User: I have a nanobody designed against an MGMT family protein from Candidatus Saccharibacteria.

Target: MVNNGNLQQAVYKLMSILPAEKVTTYGDLAVMAGSPGAARIVGGIAHSGPEELPWHRLVNVQGGLAIGYPGGQDAQRQLLAHDGIDCDNQYRVCDFATRRWRPKL

Starting design: QVQLQESGGGLVQPGGSLRLSCAASGSSVSSSLVGWYRQAPGKQREPVAISKPKVYTSYAEPVKGRFTISRDNAQNKVYLQMNSLKPEDTAVYYCWLYDRSLRKSSWGQGTQVTVSS

Folding the sequences together gives this model.
């Protein structure tokens, strides 16, 4: 089991290699970091994470944007649009299945 | 207490330019997320420009290439340079700052920009 320090390090690494025009989820990061079921802890890691990592591309399992994103969900949507990722008026990533990062592990 | 005070709004002809200024106190512009939002009559407030320190800046599609957000860390100010203004840019413009240590957004009271002949 990855502890919180190792989980944080793994999450930061994964976010640093998250491909352009892709999003990931809290649960997917938890699984890829070796801690399935740790999605809430991943949320906390993102909340305190380095600003240079693309945290705006972290979404929920339905492709939904964070209600508490700094500046609001419209801010997250604009940042995603900067990366070429469109969202609908219900604050969900369009074409989420294609946009969802599926790396080979 | 974080306080933001906008200035520089006014009436301008289509094609003209304005520079909005936002003076911040109680938080450091250099380490904060900053931005400009606008609210046109009958519409919801929307982001126009968002700047993450040392990372990148994003602009709403209708203003790309015409608007530029910038910072003056020494004076603790944020600017929005608005060029090639159009009637659809008419709105109240709000300065926004997110203090990362306080984890709080702060908003200015807004400055009116009116673009009309």
């Amino acid at each position: 089991m990855v502890n919180n320090g190792n989980l944080q390090q793994a999450v930061y690494k994964l976010m640093s290699i998250l491909p352009a025009e892709k999003v990931t989820t809290y649960g997917d990061l938890a699984v890829m970091a070796g801690s399935p079921g740790a999605a809430r802890i991943v949320g906390g890691i993102a909340h305190s994470g380095p600003e240079e990592l693309p945290w705006h591309r972290l979404v929920n399992v339905q492709g939904g944007l964070a209600i508490g994103y700094p500046g609001g969900q419209d801010a997250q949507r604009q940042l995603l649009a900067h990366d070429g990722i469109d969202c609908d008026n219900q604050y969900r990533v369009c074409d989420f299945a294609t946009r969802r990062w599926r790396p080979k592990l | 207490q974080v306080q933001l005070q906008e200035s520089g709004g006014g009436l301008v002809q289509p094609g003209g330019s304005l520079r909005l200024s936002c003076a911040a106190s109680g938080s450091s512009v250099s380490s904060s997320l900053v931005g400009w939002y606008r609210q046109a009559p009958g519409k919801q407030r929307e982001p126009v420009a968002i700047s993450k320190p040392k990372v990148y800046t994003s602009y709403a599609e209708p203003v790309k290439g015409r608007f530029t957000i910038s910072r003056d860390n020494a004076q603790n100010k944020v600017y929005l340079q608005m060029n090639s203004l159009k009637p659809e840019d008419t709105a109240v413009y709000y300065c926004w700052l997110y203090d990362r240590s306080l984890r709080k957004s702060s908003w200015g009271q807004g400055t009116q920009v009116t673009v009309s002949s």

How does it sit?

Reply: Every structure and outcome here is a computed prediction, untested by experiment. Numbering runs sequentially along each chain, with no antibody scheme.

The binder's CDR2 spans the target's E51 and H56 and the helix carrying A75, Q78, L79 and H82. CDR3 lies against the target's P70 and G71 and reaches H47, S48 and E51. From the framework, Y37 hydrogen bonds to the target's G71, while P47 and A60 meet the helix.

User: In the binder's CDR2, S58 hydrogen bonds to the target's Q78 through both backbone and side chain, and rests against H82. What does S to P at position 58 do?

Reply: Predicted binding is much weaker, and the binder can't be placed reliably. Proline lacks a backbone NH and a hydroxyl, so it probably can't keep the bonds to Q78.

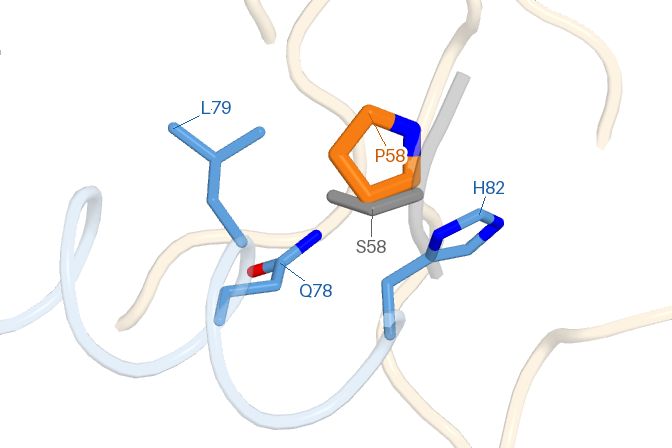
S to P at position 58 beside target Q78, L79 and H82, with the old side chain gray, the new one orange and target residues blue. Only one of the repeated predictions is pictured each time, with dashes for its possible hydrogen bonds; the text follows the consensus of the predictions, so the two can differ.

User: Next come L to I at position 33, K to A at position 52 and S to D at position 105. L33 in CDR1 grazes the target's P70, K52 bonds to its E51 backbone, and S105 in CDR3 grazes its G71.

Reply: This variant comes out far behind in the prediction, with no dependable pose. Losing the lysine's bond or adding a charge near G71 could hurt, but the mutations can't be separated.

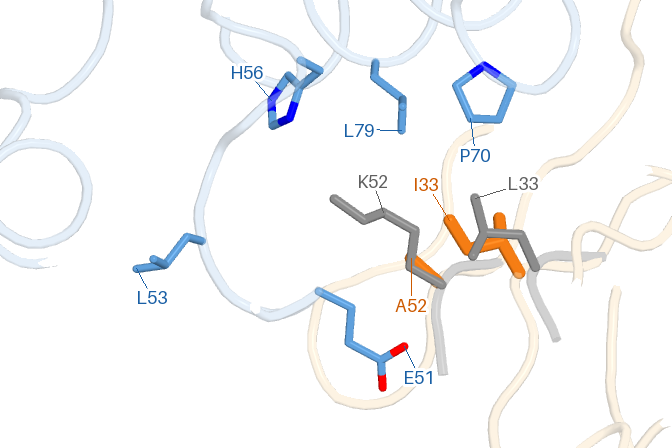
The mutations at binder positions 33 and 52, with target E51, H56 and P70.

User: What about S to K at position 58, replacing the serine that holds the target's Q78?

Reply: Predicted affinity is far lower, and the placement is uncertain. A long, charged side chain probably fits poorly so close to the helix. The starting design stays ahead.

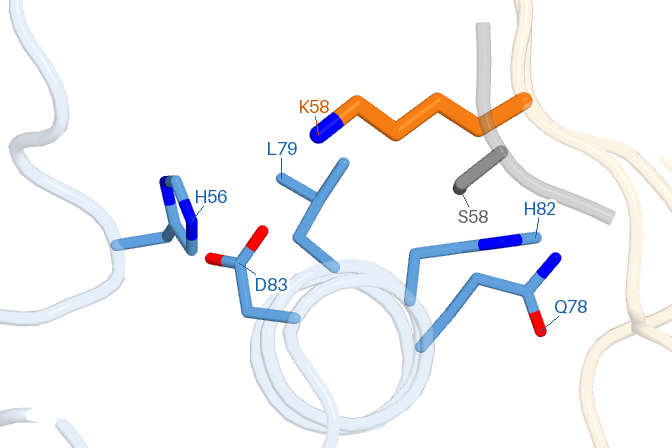
S to K at position 58, near target Q78, L79 and H82.

User: And S to N at position 105, where the serine only brushes the target's G71?

Reply: The predicted effect is positive, making this the best design so far. N105 hydrogen bonds to the G71 backbone, although the binder's A60 loses its bond to the target's Q78. The amide likely reaches a partner that the shorter serine could not.

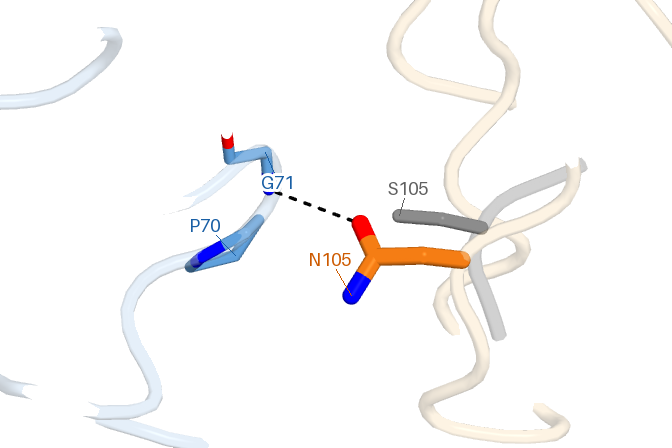
S to N at position 105, beside target P70 and G71.

User: On that design, what does S to T at position 58 do? The serine bonds to the target's Q78 and touches H82.

Reply: Predicted binding is about the same, so serine stays. T58 still bonds to Q78 and touches H82, adds contact with the target's L79, and the binder's A60 regains its bond. Threonine is small and keeps the hydroxyl, which likely explains the tolerance.

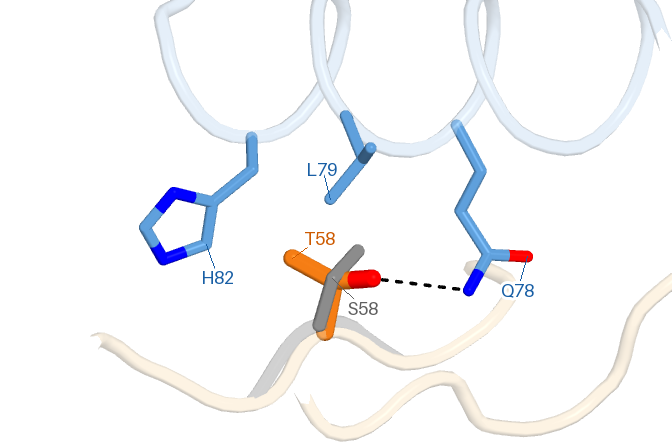
S to T at position 58, with target Q78, L79 and H82.

User: W96 in CDR3 lies against the target's P70 and G71. How does W to E at position 96 fare?

Reply: It comes out level in the prediction and isn't kept. E96 bonds to the G71 backbone, while the binder's Y37 and N105 lose their bonds there. Binder residues Y37, P47 and I50 gain contacts with the helix, so gains and losses may cancel.

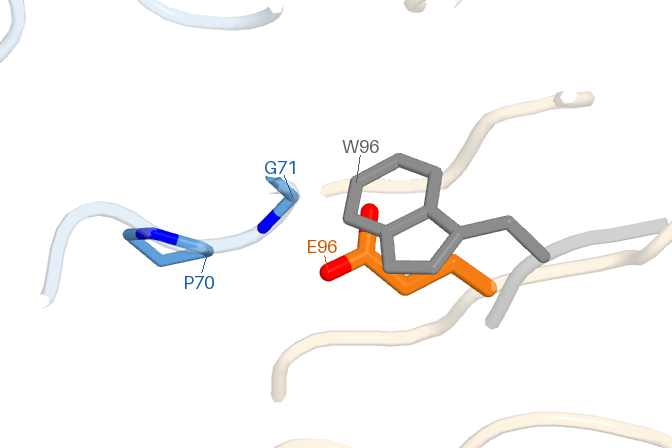
W to E at position 96, next to target P70 and G71.

User: And I to L at position 50, in CDR2? The isoleucine touches the target's A75 and Q78.

Reply: Predicted affinity is essentially unchanged, and isoleucine stays. Leucine meets the same residues, suggesting that either similarly sized hydrophobic side chain suits this spot.

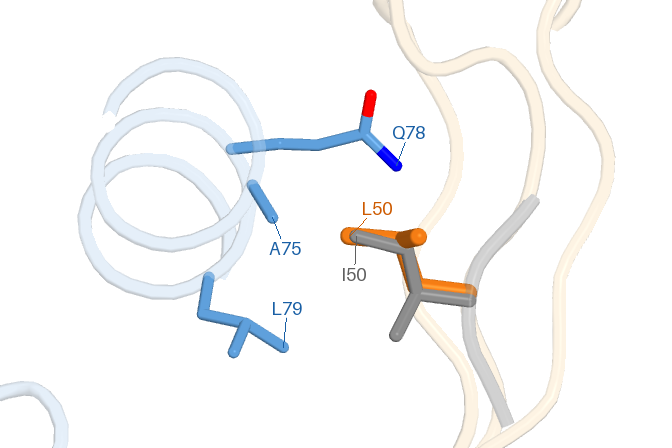
I to L at position 50, facing target A75, Q78 and L79.

User: Take I to W at position 50, Y to D at position 56 and S to G at position 58. I50 touches the target's A75 and Q78, Y56 bonds to its H56 and touches L79 and H82, and S58 bonds to Q78.

Reply: This is expected to be a much weaker binder, and no reliable pose emerges. Adding bulk while removing a ring and a hydroxyl plausibly disrupts the fit along the helix, though no single mutation can be blamed.

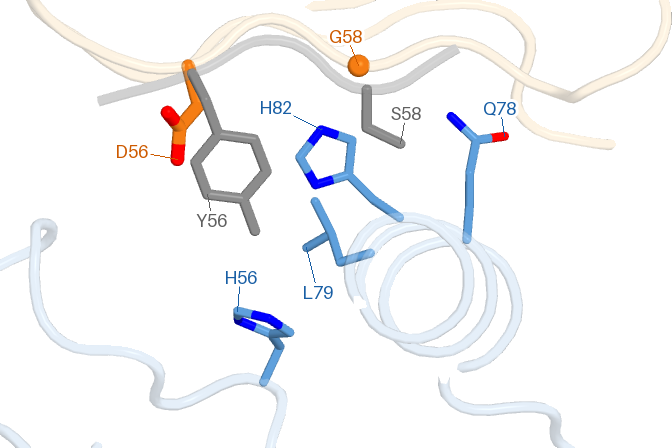
The mutations at binder positions 56 and 58, laid onto the earlier design's pose, with target H56, Q78, L79 and H82.

User: P53 in CDR2 rests on the target's E51. What happens with P to R at position 53?

Reply: The predicted effect is neutral, so proline stays. R53 makes a salt bridge and a backbone hydrogen bond to E51. That glutamate already pairs with the binder's R100, so another partner here may add little.

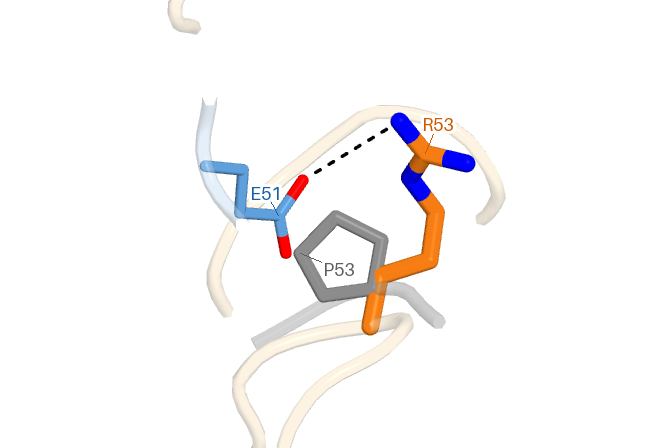
P to R at position 53, beside target E51.

User: Now Y to A at position 59, R to K at position 100 and R to M at position 103. Y59 in CDR2 grazes the target's Q78. In CDR3, R100 forms a salt bridge with its E51, and R103 bonds to its H47 and S48.

Reply: Predicted binding is weaker. A59 still grazes Q78, and K100 keeps the bridge while bonding to the target's A46 and G49 backbone. M103 touches H47 without hydrogen bonding, and the binder's S58 loses a bond to Q78. The lost bonds may outweigh the new ones, but the cause isn't isolated.

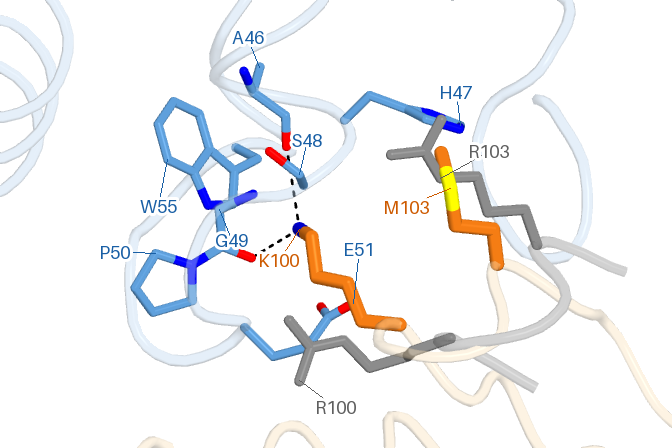
The mutations at binder positions 100 and 103, with target A46, H47, S48, G49 and E51.

User: What about S to K at position 101, a CDR3 residue with no lasting target contact?

Reply: Predicted affinity hardly moves, and the mutation is dropped. Lysine finds no steady partner either, which probably explains it.

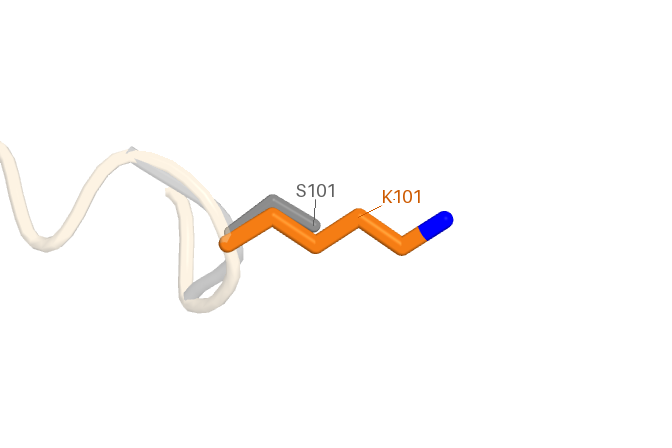
S to K at position 101, with no target residue close enough to draw.

User: And N to H at position 105, where the asparagine bonds to the target's G71 backbone?

Reply: It falls far behind in the prediction. H105 keeps that bond and touches the target's P70 and G71, while the binder's Y37 loses its close fit against G71. The ring may crowd the loop, but the contacts don't explain so large a drop.

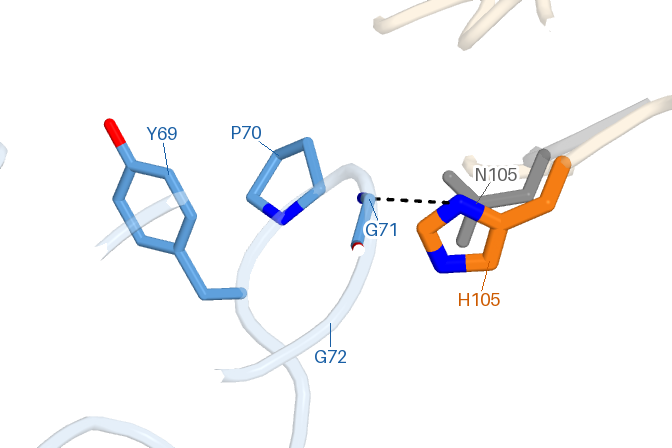
N to H at position 105, by target Y69, P70, G71 and G72.

User: V55 in CDR2 touches the target's E51 and E52. What does V to F at position 55 do?

Reply: Predicted affinity is higher, and this becomes the best design so far, carrying N105 with it. F55 lies across the target's E52, P54 and H56, and the binder's Y56 gains bonds to D83 and the L79 backbone. The ring likely covers surface beyond valine's reach and may help seat its neighbor.

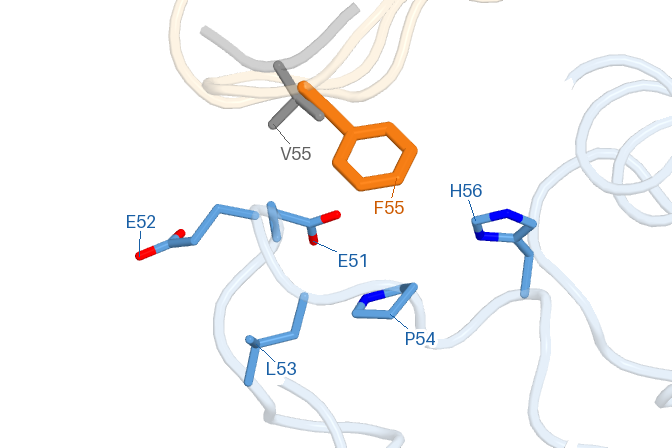
V to F at position 55, with target E51, E52, P54 and H56.

User: With F55 present, how does S to T at position 58 fare? The serine bonds to the target's Q78 and touches L79 and H82.

Reply: Predicted binding holds steady, so serine remains. T58 makes the same contacts. The target's L79 loses the binder's Y56 but gains its K52, apparently an even trade.

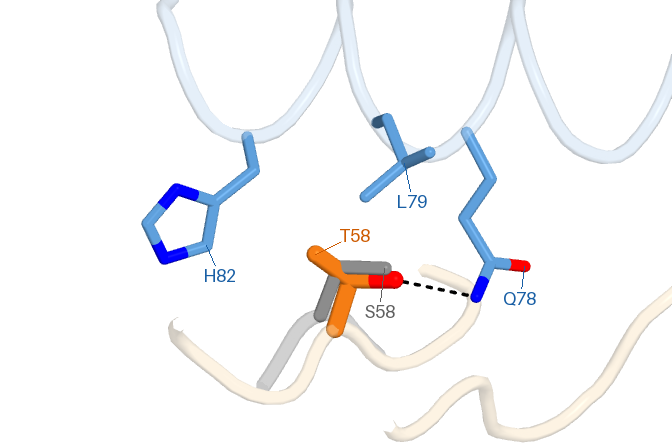
S to T at position 58, against target Q78, L79 and H82.

User: Consider K to A at position 52, P to S at position 53 and F to V at position 55. K52 now forms a salt bridge with the target's E51, P53 grazes E51, and F55 covers its E52, P54 and H56.

Reply: The predicted effect is negative. A52 touches the target's L79, S53 bonds to the E51 backbone, and V55 reaches only E52. The binder's Y56 shifts, losing its bonds to H56 and L79. Undoing the phenylalanine probably contributes, given its earlier gain, and the lost bridge may too.

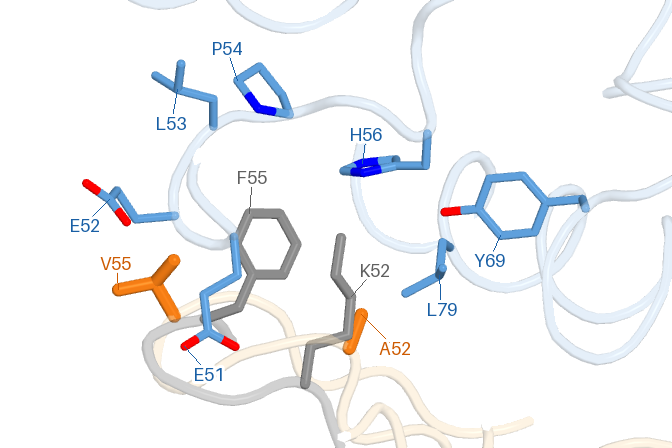
The mutations at binder positions 52 and 55, with target E51, E52, P54, H56 and L79.

User: What about R to W at position 100? The arginine pairs with the target's E51 and bonds to its G49 backbone.

Reply: Predicted affinity is much lower. W100 touches E51 but makes neither the salt bridge nor the backbone bond, suggesting that this site needs a positive hydrogen bond donor more than bulk.

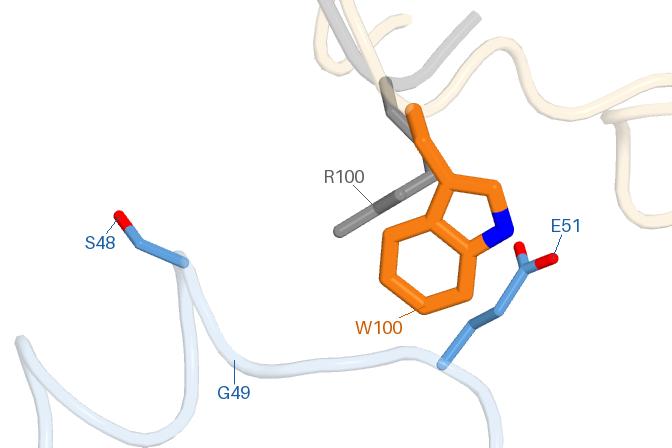
R to W at position 100, near target S48, G49 and E51.

User: Next are S to G at position 58, R to E at position 100 and N to L at position 105. The old residues bond to the target's Q78, its E51 and G49, and its G71, respectively.

Reply: Expect a far weaker binder, with no trustworthy placement. Three polar anchors change at once, and E100 would likely repel E51, though each mutation's share is unknown.

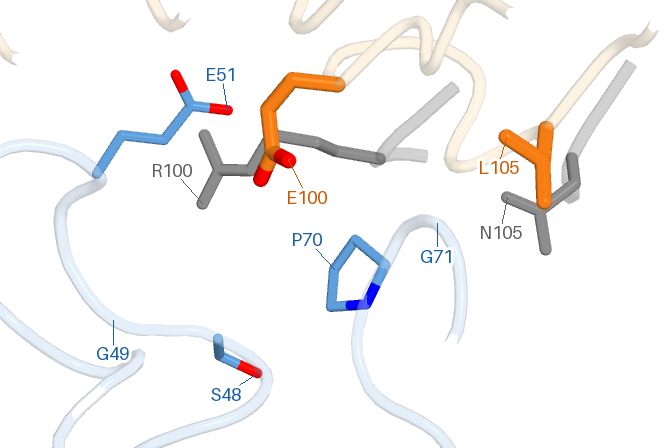
The mutations at binder positions 100 and 105, with target G49, E51, P70 and G71.

User: And L to R at position 33, S to T at position 58 and R to P at position 103? L33 touches the target's P70, S58 bonds to its Q78, and R103 bonds to its H47.

Reply: This variant comes out ahead in the prediction, and all three mutations are kept. R33 still touches P70 and adds a salt bridge to the target's E51 and a bond to Y69. T58 holds Q78, while P103 only skims H47. Threonine alone was neutral, and the new contacts make R33 a plausible contributor, but its effect can't be separated from the proline's.

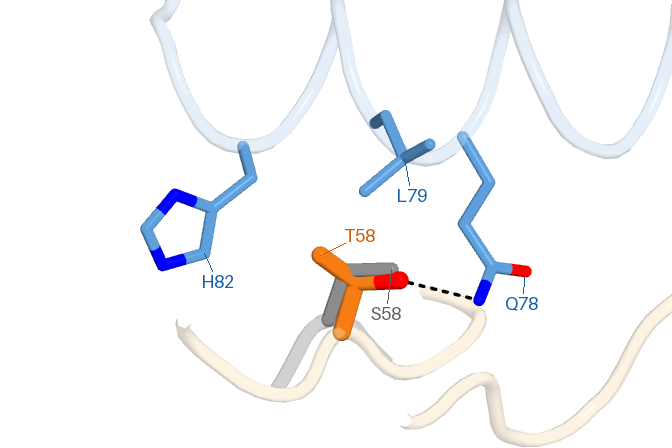
S to T at position 58, alongside target Q78, L79 and H82.

User: Which design is best overall?

Reply: That last variant, with R33, F55, T58, P103 and N105. Its predicted binding is much stronger than the starting design's, and its interface is modelled with confidence.

Final design: QVQLQESGGGLVQPGGSLRLSCAASGSSVSSSRVGWYRQAPGKQREPVAISKPKFYTTYAEPVKGRFTISRDNAQNKVYLQMNSLKPEDTAVYYCWLYDRSLPKNSWGQGTQVTVSS

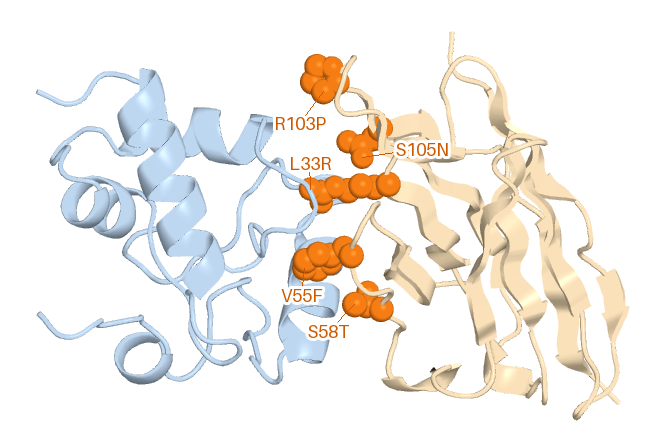
The whole final complex, target pale blue and binder pale orange, with side chains that differ from the start as orange spheres.

User: What does this target want from a binder?

Reply: The predictions favor positive charge around the target's E51, from the binder's R100 and possibly R33, though adding it at position 53 brings nothing. They favor an aromatic ring at binder position 55, over the target's E52, P54 and H56, with Y56 beside it bonding to H56 and D83.

Along the target's helix, they favor serine or threonine at binder position 58 to hold Q78, and accept isoleucine or leucine at 50. At the target's P70 and G71 loop, they favor asparagine at binder position 105, while 96 accepts tryptophan or glutamate.

They argue against proline or lysine at binder position 58, tryptophan at 100 and histidine at 105, and against stripping several polar anchors at once.